# Shaping a nanobody against a bacterial nucleotidyl transferase domain

The target, from a bacterial polymerase nucleotidyl transferase domain-containing protein: MKPSEALIANRVAIRRIVELHRAGNARIFGSVLRGEDTDASDLDILVDPTPQTTLFDIGAIRHELSKLLGVPVDVLTPNALPDTFRAAILDQAQAI

The starting binder, a 112-residue nanobody: EVQLVESGGGLVQAGGSLRLSCVASGITIEGDAVAWYRQPPGNERDWVATIFLQLTAYADSVKGRFTVSRDNAKNTLYLQMNSLEPEDTATYYCWDEDYDIWGQGTLVTVSS

Backbone model:
């Protein structure tokens, strides 16, 4: 199953899992956003942390989403984005 | 007033084609997940297809025969249905997932 298909089928569950782990504003970027994903692609998700959000929360989101969706999921915060691409990714990312 | 209005349904012979439209008013569907569902006579409502951004997904029963698309300038969702079969007979509904709003439906009847 391509990540884009898994995303479409599970938008509500994705948002819920992100919120359960003290984060919000779940967005997609990367190849899935561009419609260029394959069965080998990761699902790239951007979330906004709260002051209380820890690395354990981010790890839990990644784990639970990978398990729910059956595809590899990468979960990043704005500060974790590569410096060179941060502004562009933030501008282009689309809410789930 | 916020509403979705389906049109384009009708009677068609097996093997034929129809194009359904769903016009949104009061909301903009461009950034939403919008979908087609169908309810065969006497049966439950079944998912048909979804479009979200540039992404599309289809039920296995319609893959390769149906195409969902969106014209953002017209605020309209489309369903192109080709190679229609009697089993495709149903009332077709559009749904905006983000607003949780359904249209009233358009009847498609496929005769053998």
């Amino acid at each position: 199953m391509k990540p884009s298909e898994a995303l479409i089928a599970n938008r509500v569950a994705i948002r819920r899992i992100v919120e359960l782990h003290r984060a919000g504003n779940a967005r997609i970027f990367g190849s899935v956003l561009r419609g260029e994903d394959t069965d080998a692609s990761d699902l790239d998700i951007l979330v906004d942390p709260t002051p209380q959000t820890t690395l354990f929360d981010i790890g839990a989101i990644r784990h639970e989403l990978s398990k729910l969706l059956g595809v590899p999921v990468d979960v990043l915060t704005p500060n974790a984005l590569p410096d060179t691409f941060r502004a562009a990714i933030l501008d282009q990312a689309q809410a789930i | 007033e916020v509403q979705l209005v389906e049109s384009g349904g009708g009677l068609v012979q097996a093997g034929g084609s129809l194009r359904l439209s769903c016009v949104a008013s009061g909301i903009t569907i461009e950034g939403d997940a919008v979908a087609w569902y169908r309810q065969p006579p006497g049966n439950e409502r079944d998912w048909v297809a979804t479009i979200f951004l540039q992404l599309t997904a289809y039920a296995d029963s319609v893959k390769g025969r149906f195409t969902v698309s969106r014209d953002n300038a017209k605020n309209t969702l489309y369903l192109q249905m080709n190679s229609l079969e009697p089993e495709d007979t149903a009332t077709y509904y559009c749904w905006d997932e983000d607003y949780d709003i359904w249209g009233q439906g358009t009847l498609v009847t496929v005769s053998s």

The site combines the target's helical residues S4, I8, R11 and V32 with its loop residues Q94 and I96. The binder meets it through CDR2, A33 in CDR1, and E97 and D98 in CDR3. Numbering runs sequentially along each chain and follows no antibody scheme.

All structures and outcomes here are computed, and none has been tested experimentally. Each step modifies the running best, initially the starting binder.

## Step 1: A33Y

The binder's A33 rests against the target's R11. Is binding predicted to be preserved in the A33Y variant?

No, predicted binding is reduced, and the variant has no reliable placement on the target. A rigid aromatic ring may be too bulky for this spot.

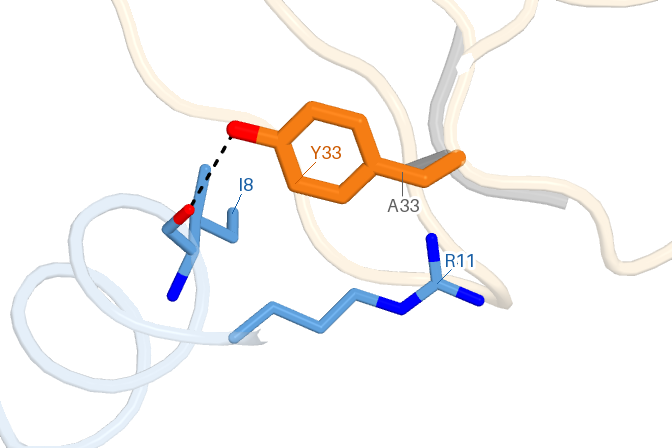
A33Y beside the target's I8 and R11, with the old side chain gray, the new one orange and target residues blue. Only one of the repeated predictions is pictured each time, with dashes for its possible hydrogen bonds; the description keeps to bonds found in a majority of the models.

## Step 2: L53M/T56Q

In CDR2, L53 packs against the target's Q94, while T56 only grazes its I8. Where does L53M/T56Q land relative to the running best?

Below it, in the predictions. The binding geometry is uncertain, so no contacts explain the loss, and either substitution could be responsible.

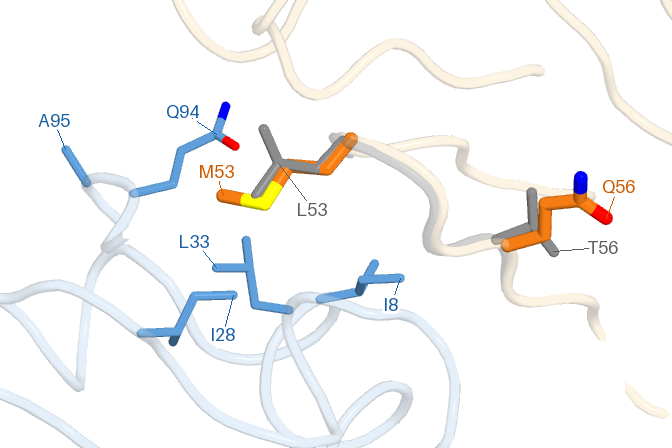
L53M/T56Q near the target's I8, L33 and Q94.

## Step 3: F52Y/L55I/T56G

The binder's F52 lies against the target's R11 and I96, L55 covers its S4, I8 and V32, and T56 skims I8. True or false: F52Y/L55I/T56G is predicted to outperform the running best.

False, it is expected to underperform, with no dependable binding mode. An added hydroxyl, a shifted branch point and a more flexible backbone are all possible causes.

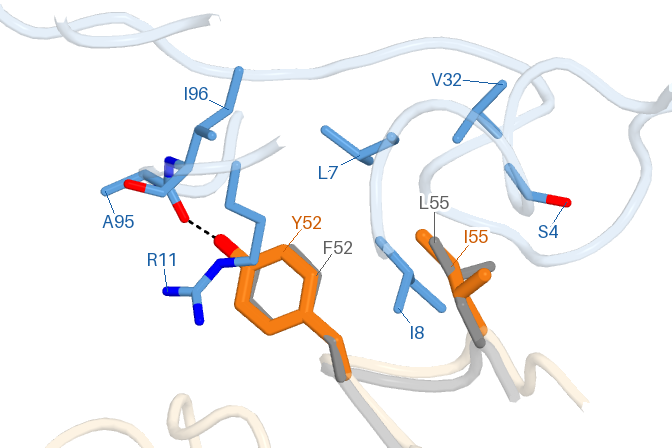
F52Y/L55I near the target's I8, R11, V32 and I96.

## Step 4: T50R/F52S

The binder's T50 touches the target's I8, and F52 contacts its R11 and I96. Tighter or looser predicted binding after T50R/F52S?

Looser, and the placement is unresolved. Serine gives up the ring's packing surface, while arginine brings positive charge toward the target's R11. Either could hurt.

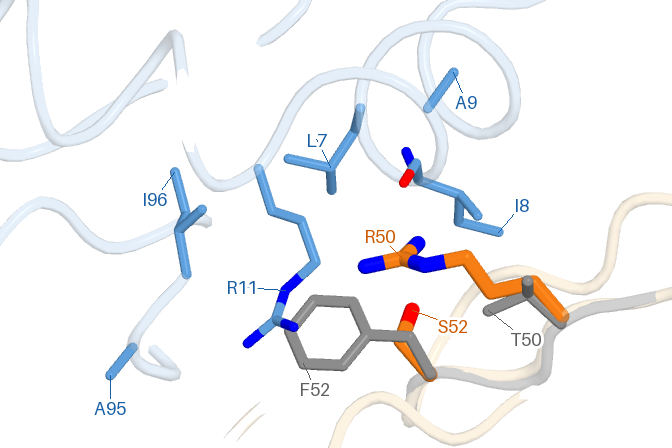
T50R/F52S, overlaid on the earlier design's pose, near the target's I8, R11 and I96.

## Step 5: F52Y/L55I

Here the binder keeps T56, changing only F52, against the target's R11 and I96, and L55, against its S4, I8 and V32. Does F52Y/L55I hurt or help predicted binding?

It hurts, again leaving no trustworthy pose. The glycine in step 3 is therefore not needed for a loss, though these two substitutions remain unseparated.

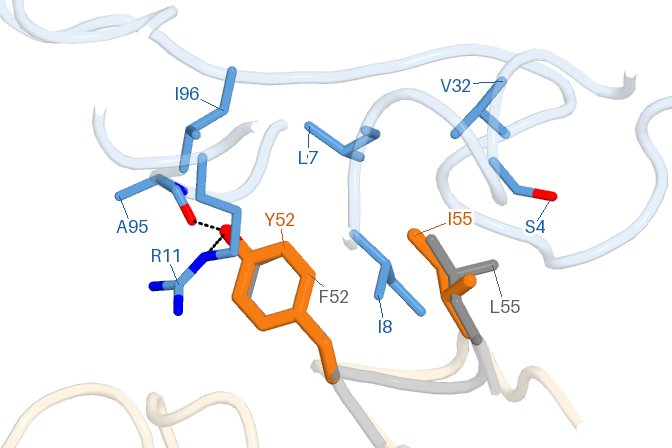
F52Y/L55I beside the target's S4, I8, R11, V32 and I96.

## Step 6: T56I/A57Y/D98W

The binder's T56 brushes the target's I8, A57 packs against it, and D98 forms a salt bridge with the target's R11. Does predicted binding survive T56I/A57Y/D98W?

It is reduced, and the variant finds no clear position. Tryptophan cannot form a salt bridge, a plausible cost, but the two CDR2 changes may also contribute.

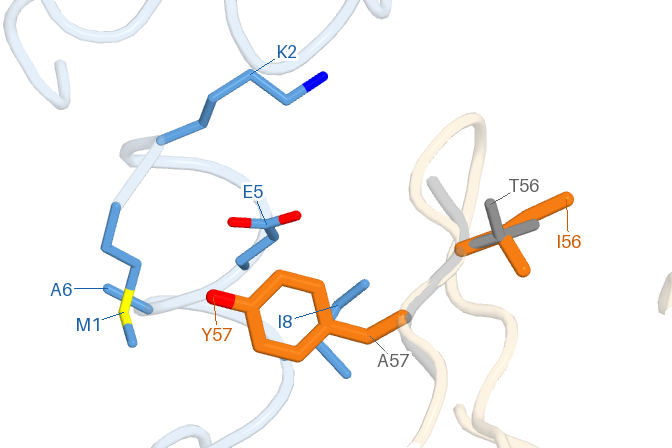
T56I/A57Y, overlaid on the earlier design's pose, near the target's E5 and I8.

## Step 7: A33M/L53D

The binder's A33 contacts the target's R11, and L53 its Q94. Where is A33M/L53D predicted to land against the running best?

Below it, without a credible pose. Aspartate puts a charge where a nonpolar side chain packed, which may be costly, although methionine's share is unknown.

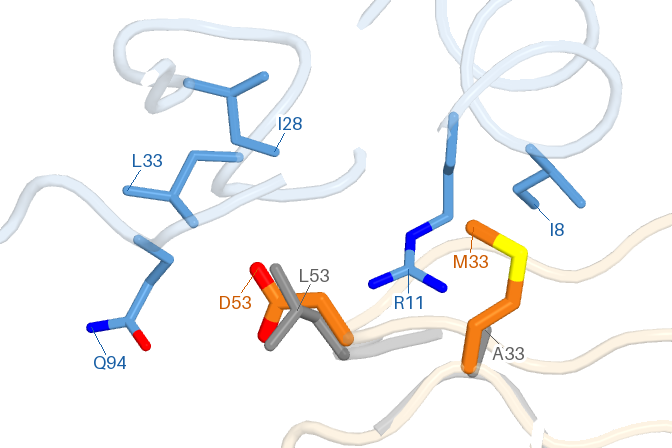
A33M/L53D, overlaid on the earlier design's pose, near the target's R11, L33 and Q94.

## Step 8: A57E

The methyl group of the binder's A57 sits against the target's I8. True or false: A57E is expected to bind better than the running best.

False, it is expected to bind less well, and its placement is uncertain. A carboxylate probably suits neither the target's nonpolar I8 nor its nearby acidic E5.

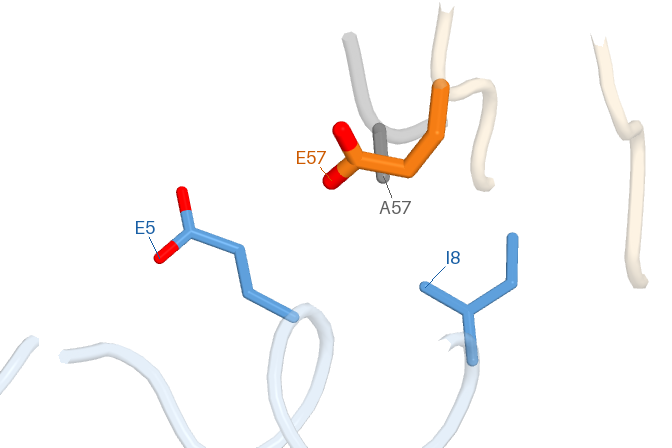
A57E beside the target's E5 and I8.

## Step 9: L55V/A57F/E97Y

The binder's L55 covers the target's S4, I8 and V32, A57 touches I8, and E97 pairs with the target's R11. Is modelled binding tighter or looser after L55V/A57F/E97Y?

Looser, with no settled geometry. Shorter reach at 55, extra bulk at 57 and lost charge at 97 cannot be told apart. The starting binder remains the running best.

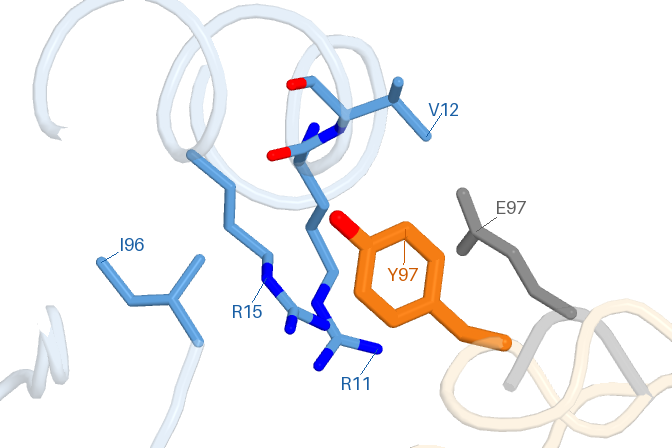
E97Y near the target's R11, R15 and I96.

## Step 10: A33Q/L53I

The binder's A33 leans on the target's R11, and L53 on its Q94. Does A33Q/L53I hurt or help predicted binding?

It helps, and this variant becomes the running best. The binder's Q33 packs against the target's I8 and R11 and hydrogen bonds to the I8 backbone. I53 reaches the target's L33 as well as Q94, and the binder's L55 adds the target's L7 and I28.

The new hydrogen bond and broader packing probably outweigh two losses: A57's packing against I8 and E97's salt bridge with R11. Neither substitution can be credited alone.

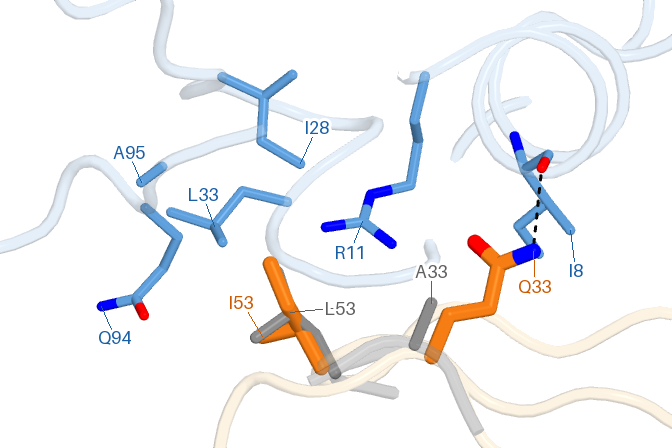
A33Q/L53I among the target's I8, R11, L33 and Q94.

## Step 11: Q54D

In CDR2, Q54 makes only glancing contact with the target's L33, R34 and G35. Is predicted binding preserved in the Q54D variant?

No, it is greatly reduced, and no reliable pose remains. Such light contacts do not explain so large a loss, especially with the target's positive R34 nearby. Aspartate may disturb the shape of the binder's loop.

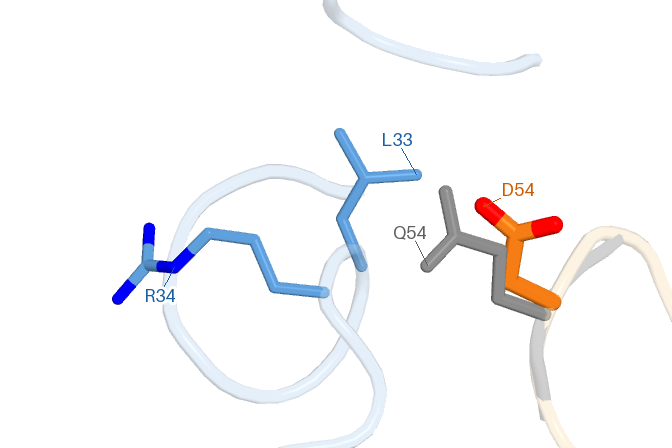
Q54D, overlaid on the earlier design's pose, beside the target's L33 and R34.

## Step 12: F52M/L55I/A57I

The binder's F52 now contacts the target's L7, R11 and I96, and L55 its S4, L7, I8, I28 and V32. A57 grazes the target's E5 and I8. Where does F52M/L55I/A57I land relative to the running best?

Far below it in the predictions, with its position unresolved. All three replacements are hydrophobic, which suggests that shape matters too, but none can be singled out.

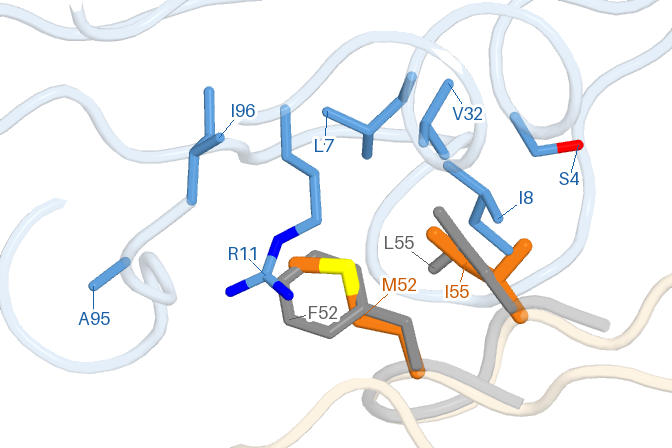
F52M/L55I near the target's L7, I8, R11, V32 and I96.

## Step 13: L55M

The binder's L55 sits in the largely nonpolar patch of the target's S4, L7, I8, I28 and V32. True or false: L55M is predicted to outperform the running best.

True, and it is carried forward. M55 touches the same residues, so the contacts alone do not explain the gain. A flexible, unbranched chain may fit the patch more closely. That agrees with the losses of variants carrying β-branched isoleucine or valine here, though all had other changes.

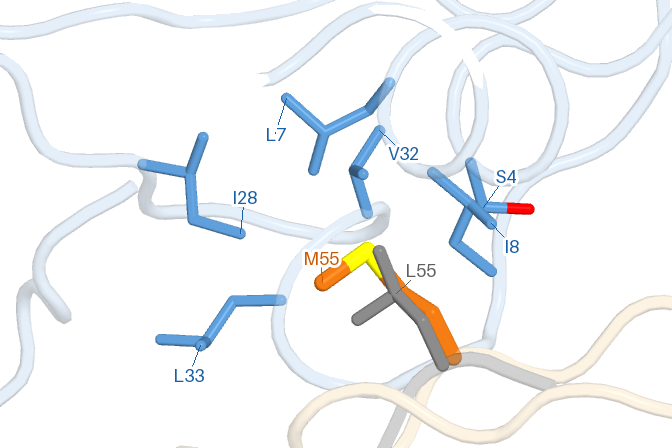
L55M against the target's S4, L7, I8, I28 and V32.

## Step 14: D98N

In CDR3, D98 supplies the remaining salt bridge to the target's R11. Tighter or looser predicted binding after D98N?

Much looser, and the variant can no longer be placed with confidence. Asparagine is about the same size as aspartate but neutral, so the charge is probably what is missed.

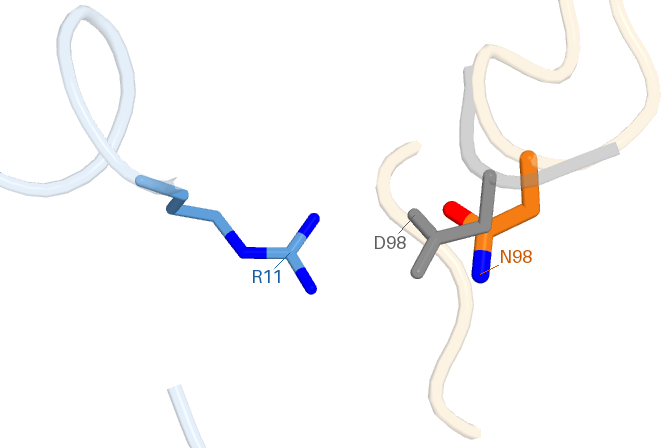
D98N beside the target's R11.

## Step 15: I53Y/T56L/A57L

The binder's I53 packs against the target's L33 and Q94, while T56 and A57 only skim its E5 and I8. Does I53Y/T56L/A57L hurt or help predicted binding?

It helps, giving a new running best. Y53 keeps both contacts and adds a hydrogen bond to the backbone of the target's A95. L57 packs against E5 and I8, while L56 makes no lasting contact.

The binder's T50, F52 and M55 lose their packing against the target's I8, L7 and I28, respectively. The additions at 53 and 57 probably more than compensate, but their separate effects are unknown.

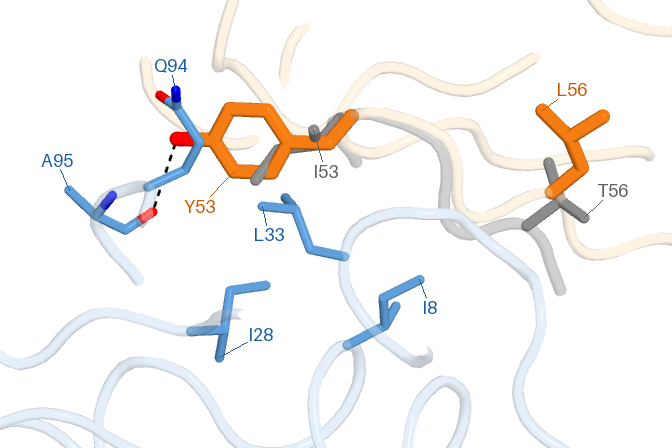
I53Y/T56L near the target's I8, L33, Q94 and A95.

## Step 16: Y53W

The binder's Y53 lies against the target's L33 and Q94 and hydrogen bonds to its A95 backbone. Is predicted binding preserved in the Y53W variant?

Preserved and improved, so W53 is kept. It makes the same contacts, including the hydrogen bond, and the binder's M55 regains the target's I28. The larger indole may fill the space better while still offering a hydrogen bond donor.

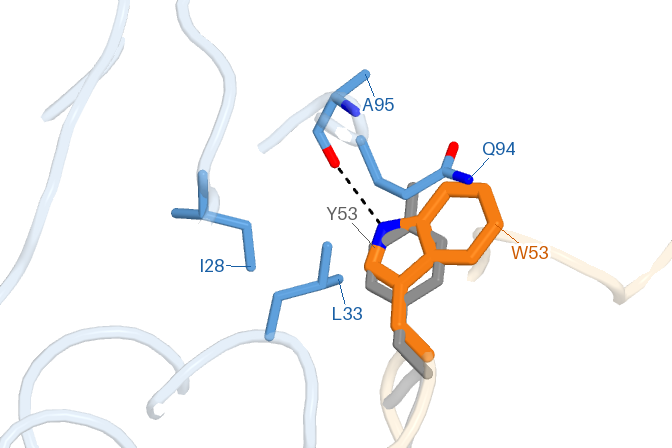
Y53W among the target's I28, L33, Q94 and A95.

## Step 17: D98E

The binder's D98 is still paired with the target's R11. Where is D98E predicted to land relative to the running best?

Below it, so D98 stays. E98 makes no stable contact with the target. The binder's E97 takes over the salt bridge, and Q33 loses its hydrogen bond to the target's I8 backbone. Taken with step 14, this suggests that position 98 needs both the charge and aspartate's shorter reach.

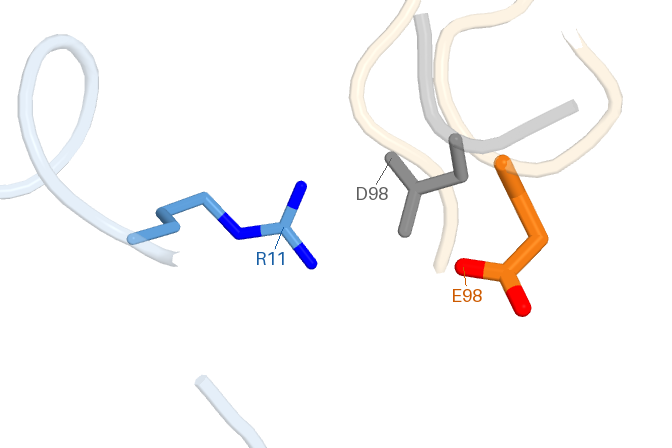
D98E beside the target's R11.

## The overall best design

The best design comes from step 16 and carries A33Q/L53W/L55M/T56L/A57L. It is predicted to bind far better than the starting binder, with a confidently modelled interface.

Its sequence: EVQLVESGGGLVQAGGSLRLSCVASGITIEGDQVAWYRQPPGNERDWVATIFWQMLLYADSVKGRFTVSRDNAKNTLYLQMNSLEPEDTATYYCWDEDYDIWGQGTLVTVSS

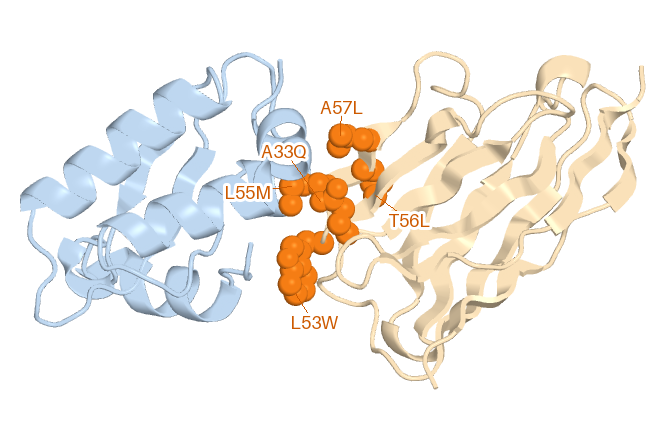
The final complex, with the target pale blue, the binder pale orange and the side chains that differ from the start as orange spheres.

## What this target wants from a binder

The predictions favor a mostly hydrophobic CDR2. F52 covers the target's I8, R11 and I96, and flexible M55 fills the patch from its S4, L7 and I8 to I28 and V32. Position 53 does best with a large aromatic hydrogen bond donor, tryptophan ahead of tyrosine, spanning the target's L33, Q94 and A95. L57 packs against the target's E5 and I8, and Q54 against its R34. L56 has no demonstrated role.

Around that core, the predictions favor a short acid, D98, paired with the target's R11, and a slender polar side chain, Q33, reaching its I8 backbone.

They disfavor tyrosine at binder position 33, aspartate at 54, glutamate at 57, and either neutralizing or lengthening D98. Replacing F52 or placing a β-branched residue at 55 also looks best avoided, though those substitutions appear only in combinations.